# Designing a minibinder against a Myxococcia thioesterase domain-containing protein

The target was a thioesterase domain-containing protein from Myxococcia.

Target sequence: MSQENSDFNTALGIKSERSEDGVCEMTLDVDARHMSIAQRVHGGVFFTMLDTAMGSAVASTLEEGRGCATIEAKINYFRPVQQGRIRVIARCVNKSRRTAYTEGEVLDAEDRLICKGTGTFMLTETMTQKEREGG

Starting binder sequence: SKEEAERIERAAEQLRDSMLEATGDAETAEQAYRLALWKVRRNPGMSVQQALDFIEFFSDAARLGTPEQQAEMKRYIERRLARAEAEESS

Here is the predicted structure of the unmutated complex.
């Protein structure tokens, strides 16, 4: 739990529902700050939710005082969102000594798949690494 | 490609201009520009369109939120950029 993640979540309205045992779930109630001029949620919102949730899923598997940093994240978008609540579910799929591999998906209020992502994270010995943005 | 990199940089400049218009704070606007480019450059798997979408989102989030949300975004930008620059210079 870094100061950066708390401030970023607060600024965007992202709420953490669960982060334990290698799984992270977060939600977001869409409002004006998330909307593009094209009247749909920005792709950057989905990227932010996935990167944050995947990193938190990794962090939930680590001893206190350890963290992780994004090496790479890839996201495929399938469907737009125009309003309502969205949620991300991410999980740590594989963890080695130095890295972790994750996957996650973003769903709309009707449980339709909005986007799906994967990520690779570097594991660190201190908490400062979690604070780097989706690097 | 070079054309794609130029499109990303131009979008970041637009973000800076939008932030300046929204906040009246030139320092925050410049910091937002630099942070956006740093975030995009640190994720080599991001497509050009994803980078542009992210930069546009960052601009709209800073501009369209409540004053309290905008203040939190300004604090976030300042702290994160300072850390990013320290990481690059060490």
């Amino acid at each position: 739990m870094s100061q950066e993640n708390s401030d970023f979540n607060t600024a965007l309205g992202i709420k953490s529902e669960r982060s334990e045992d290698g799984v992270c779930e977060m939600t977001l109630d869409v409002d004006a700050r998330h909307m593009s001029i094209a009247q749909r949620v920005h792709g950057g919102v989905f990227f932010t939710m996935l990167d944050t949730a995947m990193g938190s899923a990794v962090a939930s598997t680590l001893e206190e005082g350890r963290g992780c940093a994004t090496i790479e994240a890839k996201i495929n978008y399938f469907r737009p969102v125009q309003q309502g609540r969205i949620r991300v579910i991410a999980r740590c799929v594989n963890k080695s000594r130095r890295t972790a591999y994750t996957e996650g998906e973003v769903l709309d209020a009707e449980d339709r798949l909005i986007c799906k992502g994967t990520g690779t994270f570097m594991l660190t010995e201190t908490m400062t690494q979690k604070e780097r943005e989706g690097g | 490609s070079k054309e794609e990199a130029e499109r990303i940089e131009r979008a970041a400049e637009q973000l800076r201009d939008s932030m300046l218009e929204a906040t009246g704070d030139a320092e925050t606007a410049e910091q937002a520009y630099r942070l956006a480019l740093w975030k995009v450059r640190r994720n080599p798997g991001m497509s050009v369109q994803q980078a542009l979408d992210f930069i546009e989102f960052f601009s709209d989030a800073a501009r369209l939120g409540t004053p309290e949300q905008q203040a939190e975004m300004k604090r976030y930008i300042e702290r994160r950029l300072a850390r990013a620059e320290a990481e690059e210079s060490s």

Every structure and outcome here was computed, and none was confirmed by experiment.

## 1. R42W + E72Y

With R42W + E72Y, the modelled interaction got weaker. In the parent, here the starting design, binder R42 grazed target I71 from helix 2, and binder E72 rested against target T10 from helix 4. The variant could not be placed reliably, so we cannot say whether either aromatic ring was too bulky.

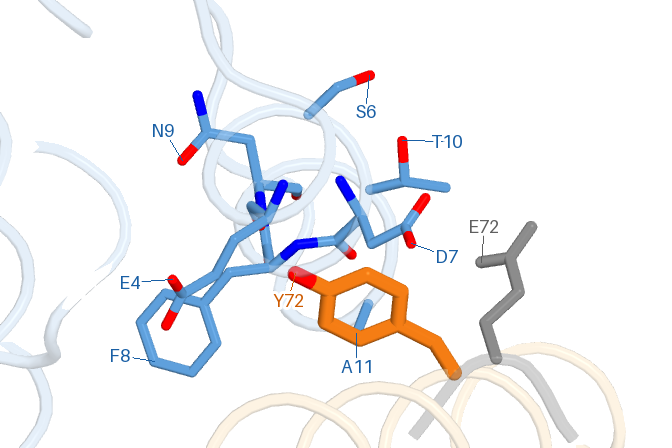
E72Y laid onto the parent's pose near target D7, T10 and A11, with the old side chain gray, the new one orange and target residues blue. These views use one predicted model apiece and draw its polar contacts as dashes; the text goes by what most predictions agree on, which may be fewer bonds.

## 2. G45H

G45H was predicted to be neutral. The binder's loop glycine had only brushed target E72 and A73. Histidine reached far enough to lean on that glutamate, but the contact brought no clear gain, and the parent stayed.

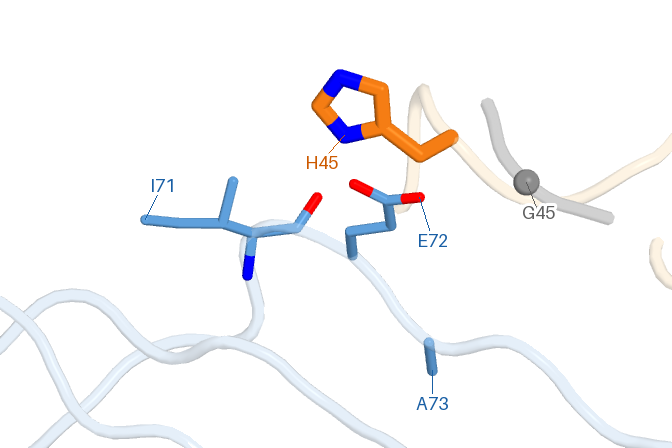
G45H beside target I71, E72 and A73.

## 3. F54Y + A61S

F54Y + A61S strengthened the modelled interaction and gave us a new parent. Each edit added a hydroxyl to binder helix 3. Before and after, position 54 skimmed target G44 and T48, and position 61 skimmed target L12 and R33. Binder F57 even lost touch with target H34, so the contacts leave this gain unexplained.

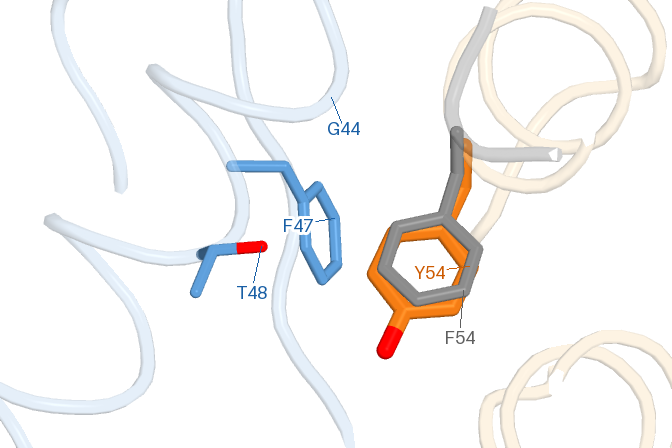
F54Y with target G44, F47 and T48.

## 4. Y54Q + R83Q

Y54Q + R83Q was predicted to be deleterious. The binder gave up a ring near target G44 and T48, and a helix 4 positive charge that lay just within reach of target G135. Either loss could have mattered, and no trustworthy pose emerged to tell them apart.

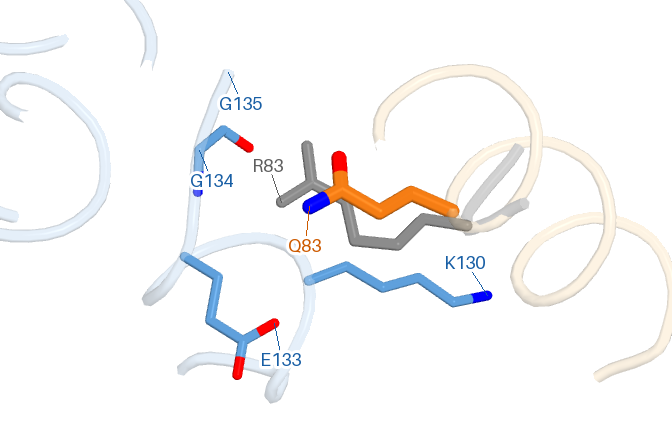
R83Q laid onto the parent's pose near target K130, E133 and G135.

## 5. R42H

R42H weakened the modelled interaction and left the pose uncertain. Binder R42 had made only glancing contact with target I71, which hardly explains the result. Since both variants that replaced it suffered, its length or charge may have helped indirectly.

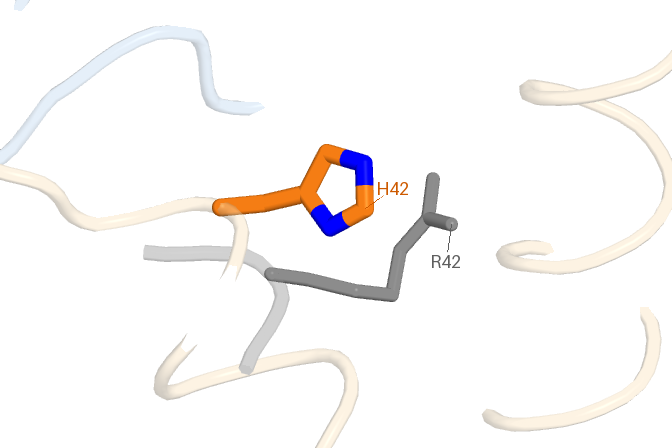
R42H, with no target residue close enough to be drawn.

## 6. G45W

For G45W, the prediction was neutral, and the parent stayed. Where the binder's glycine had just grazed target E72 and K74, tryptophan spread across target F47, D51 and the strand from T70 to A73. There was evidently room for a large ring, but filling it was not enough here.

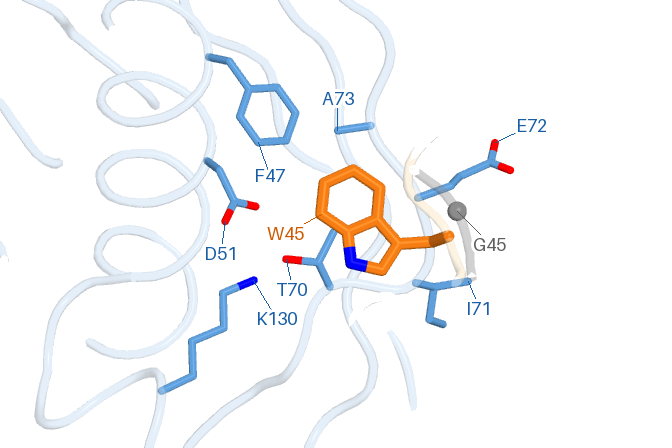
G45W, with the old binder laid onto the new pose, among target F47, D51 and T70 to A73.

## 7. F57I

F57I made the modelled interaction much weaker. Binder F57, in helix 3, had nestled against target L12, H42, G44 and V45, a largely nonpolar patch. The variant had no dependable pose, suggesting that the smaller, branched isoleucine could not anchor this parent as the ring had.

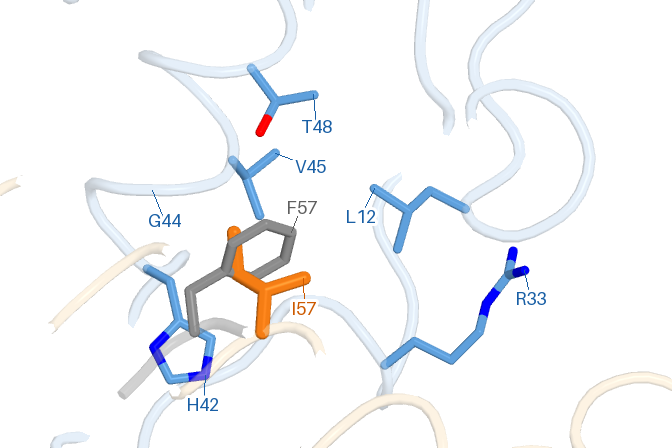
F57I with target L12, H42, G44 and V45.

## 8. N43R + G45W + F57I

N43R + G45W + F57I was predicted to be beneficial and became the parent. Binder position 43 gave up a hydrogen bond to the backbone of target A73, and the arginine lay loosely near target K130 and G135. Binder W45 covered target F47, D51, T70, I71 and A73, while binder I57 held target L12, G44 and V45 but not H42. Binder S61 gained a hydrogen bond to the backbone of target R33, and binder L64 met target A32.

Notice that, singly, G45W had been neutral and F57I strongly deleterious in the predictions. Perhaps the altered loop seated the binder in a way that suited isoleucine, but N43R was never tried alone, so no one edit gets the credit.

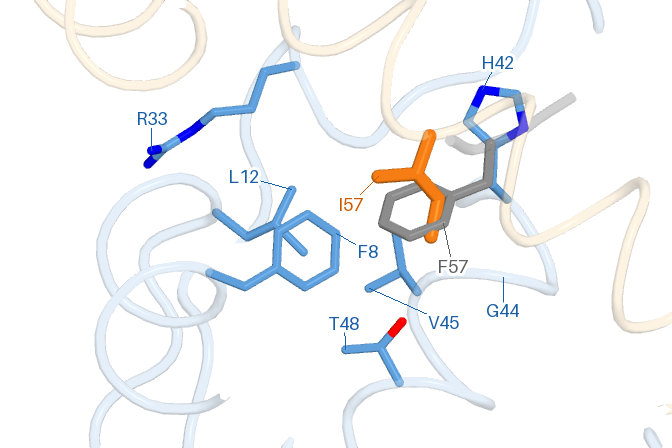
F57I in the combined variant, with target F8, L12, G44 and V45.

## 9. D60S

The modelled interaction grew stronger with D60S, which was carried forward. In helix 3, the binder's aspartate had hydrogen-bonded to target H42. Serine stayed against that histidine and bonded to the backbone of target R33, as binder S61 lost its own bond there and binder M73 left target L12. A small, uncharged hydroxyl probably fitted this target loop more comfortably than a carboxylate.

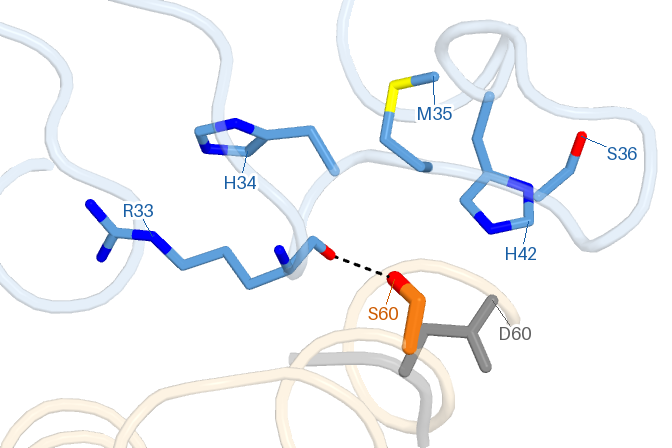
D60S with target R33, M35 and H42.

## 10. L64G

L64G made the modelled interaction much stronger, and this variant became the parent. Binder L64 had pressed against target A32, whereas glycine scarcely reached A32 or R33. Meanwhile, binder R63 gained a hydrogen bond to the backbone of target M35, binder I57 traded target V45 for H42, and binder E72 left target T10. Why would removing a side chain help? The leucine may have been propping helix 3 away from the target's backbone.

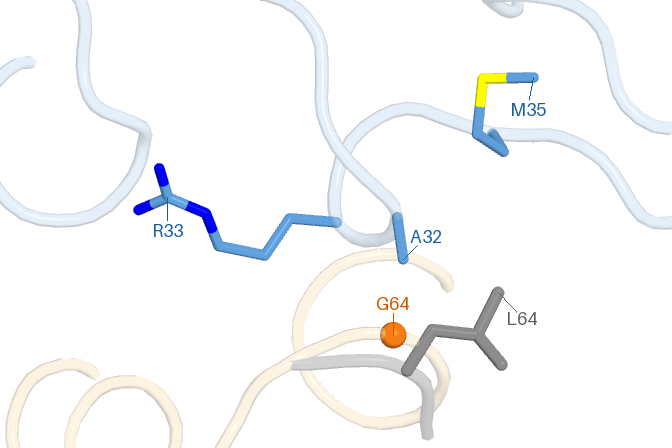
L64G beside target A32, R33 and M35.

## 11. R43K + I57E

R43K + I57E was predicted to be strongly deleterious, and the variant could not be positioned with confidence. Binder R43 had only brushed target K130, E133 and G135, and lysine preserved its charge. Binder I57 had sat against target F8, L12, H42 and G44. Putting a carboxylate into that greasy patch was the likelier cause, though it was not isolated.

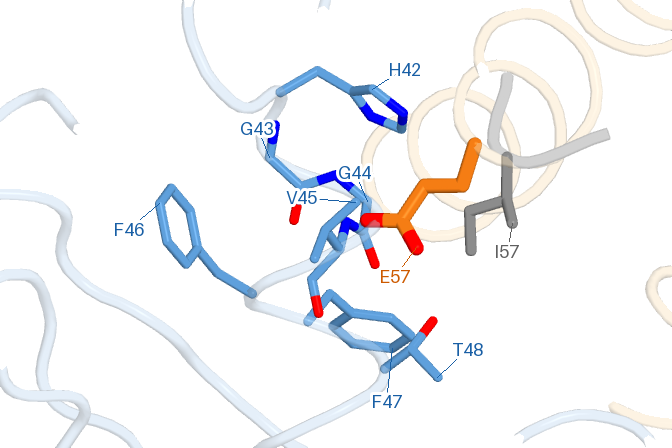
I57E laid onto the parent's pose near target H42, G44 and V45.

## 12. I57Q + S60N

I57Q + S60N left the modelled interaction far weaker, again without a reliable pose. Glutamine brought a polar amide to the nonpolar site of binder I57. Asparagine added bulk where binder S60 had hydrogen-bonded to target H42 and the R33 backbone. Either could have upset the fit.

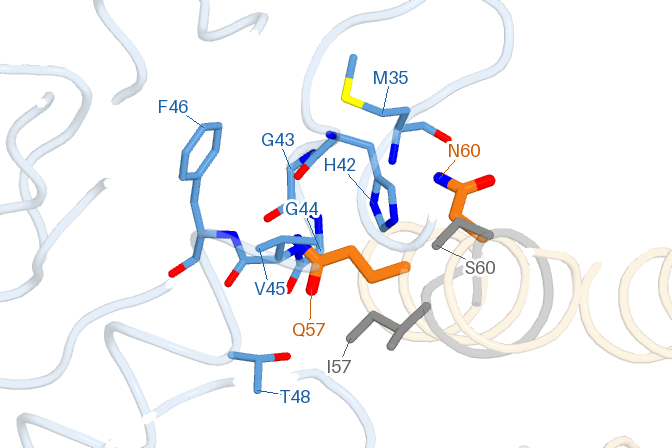
I57Q + S60N laid onto the parent's pose near target M35, H42, G44 and V45.

## 13. M46W + Q50L + R79H

For M46W + Q50L + R79H, the prediction was strongly deleterious. Binder positions 46 and 50 both still touched target F47, but leucine could not make the glutamine's hydrogen bond to the backbone of target A73. Binder H79 rested on target S6, giving up the arginine's salt bridge to target D7, and binder W45 left target D51. New contacts from binder I57 to target V45 and binder M73 to target F8 apparently did not make up for these losses.

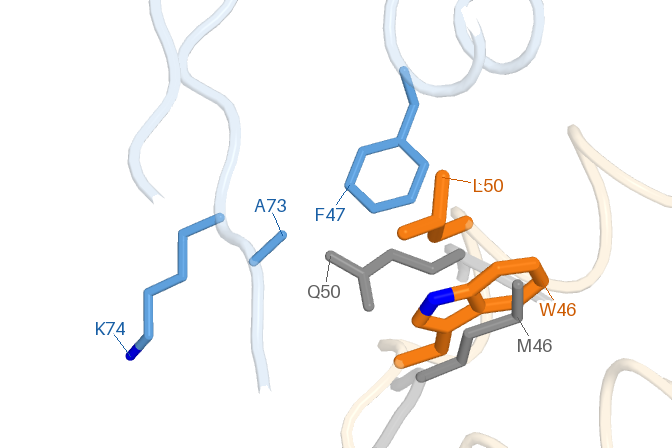
Q50L + M46W with target F47, A73 and K74.

## 14. W45G + I57S + R80V

The modelled interaction weakened sharply with W45G + I57S + R80V. These edits removed the binder's ring over target F47, D51, T70 and I71, its hydrophobic side chain by target F8 and L12, and its salt bridge to target E133. No convincing pose remained, and we cannot rank the losses.

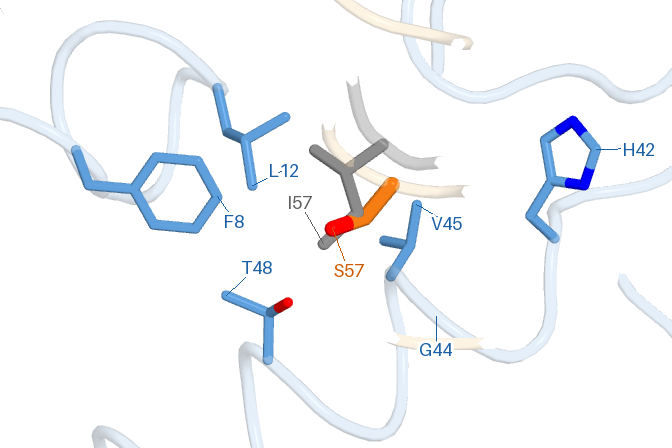
I57S with target F8, L12, H42 and G44.

## 15. Q50K

Q50K alone was predicted to be strongly deleterious. The binder's lysine still lay against target F47, but the hydrogen bond to the backbone of target A73 disappeared, as did the contact between binder W45 and target D51. Glutamine's amide can both donate and accept hydrogen bonds, which probably suited this exposed strand better than a charged amine.

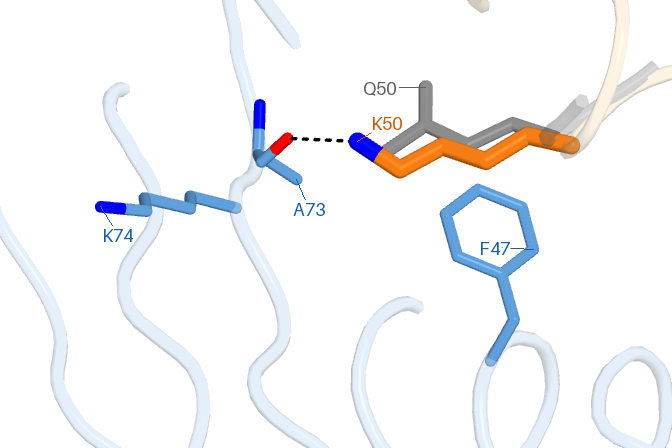
Q50K with target F47, A73 and K74.

## 16. Q50N + D53S

Q50N + D53S gave a weaker modelled interaction. Binder N50 kept contact with target F47, but hydrogen-bonded to target Y77 instead of the A73 backbone. Binder position 53 stayed against target G43, and binder Y76 picked up target A11. The shorter amide may have been unable to reach A73, although D53S could also have contributed.

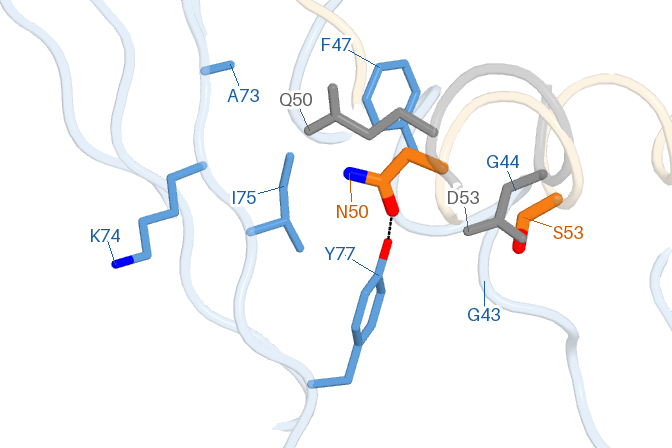
Q50N + D53S with target G43, F47, A73 and Y77.

## 17. K39F + S60L

With K39F + S60L, the modelled interaction became much weaker. Binder K39, in helix 2, had formed a salt bridge with target E133 and a hydrogen bond to the G135 backbone, while phenylalanine found no lasting partner. Binder L60 touched target H42 but lacked the serine's bonds to H42 and R33.

Nearby, binder D53 moved from target G43 to H42, and binder I57 lost H42. Binder W45 left target D51, while binder M73 gained target F8. Both edits stripped away polar bonds, so both plausibly contributed.

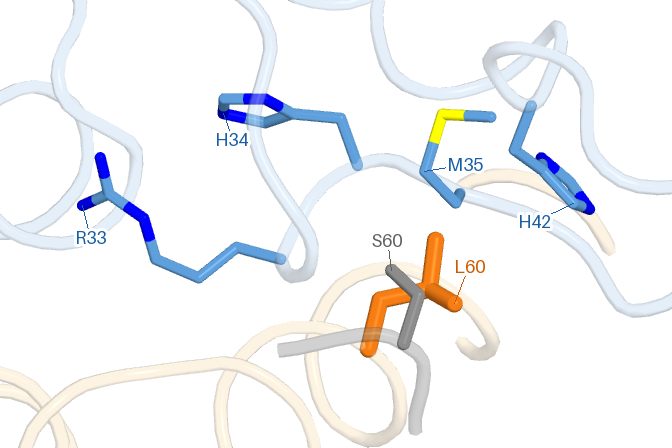
S60L with target R33, M35 and H42.

## The final design and what the target wants

The best design was variant 10, carrying N43R + G45W + F54Y + F57I + D60S + A61S + L64G. Its modelled interaction was much stronger than the starting design's, and its interface was predicted with confidence.

Final binder sequence: SKEEAERIERAAEQLRDSMLEATGDAETAEQAYRLALWKVRRRPWMSVQQALDYIEIFSSSARGGTPEQQAEMKRYIERRLARAEAEESS

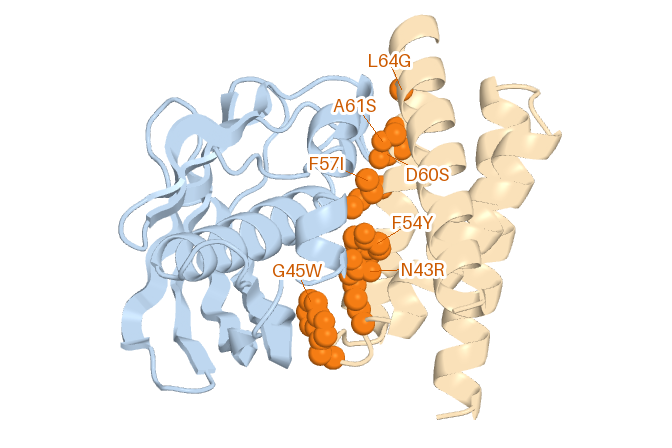
The whole final complex, with the target pale blue, the binder pale orange and side chains that differ from the start as orange spheres.

So what did the predictions favor? At the center, they favored a hydrophobic side chain at binder position 57, facing target F8, L12, H42 and G44, with binder Y54 and F58 also against F8. Isoleucine served only in the company of binder R43 and W45, the latter covering target F47 and the neighboring strand. Every variant with a polar residue at 57 fared badly, though each carried other edits.

Beside target A32 to M35, the predictions favored small side chains, with serine at binder position 60 and glycine at 64, and binder S60, S61 and R63 bonding to the target's backbone. At binder position 50 they favored glutamine, bonded to the backbone of target A73. Around the edge, they supported keeping the binder's positive charges, with K39 and R80 facing target E133 and R79 facing target D7, although those were changed only in combinations.

The predictions argued against polar groups at binder position 57, bulk at 60 or 64, replacing binder R42 or Q50, and trading the binder's hydrogen bonds and salt bridges for hydrophobic side chains.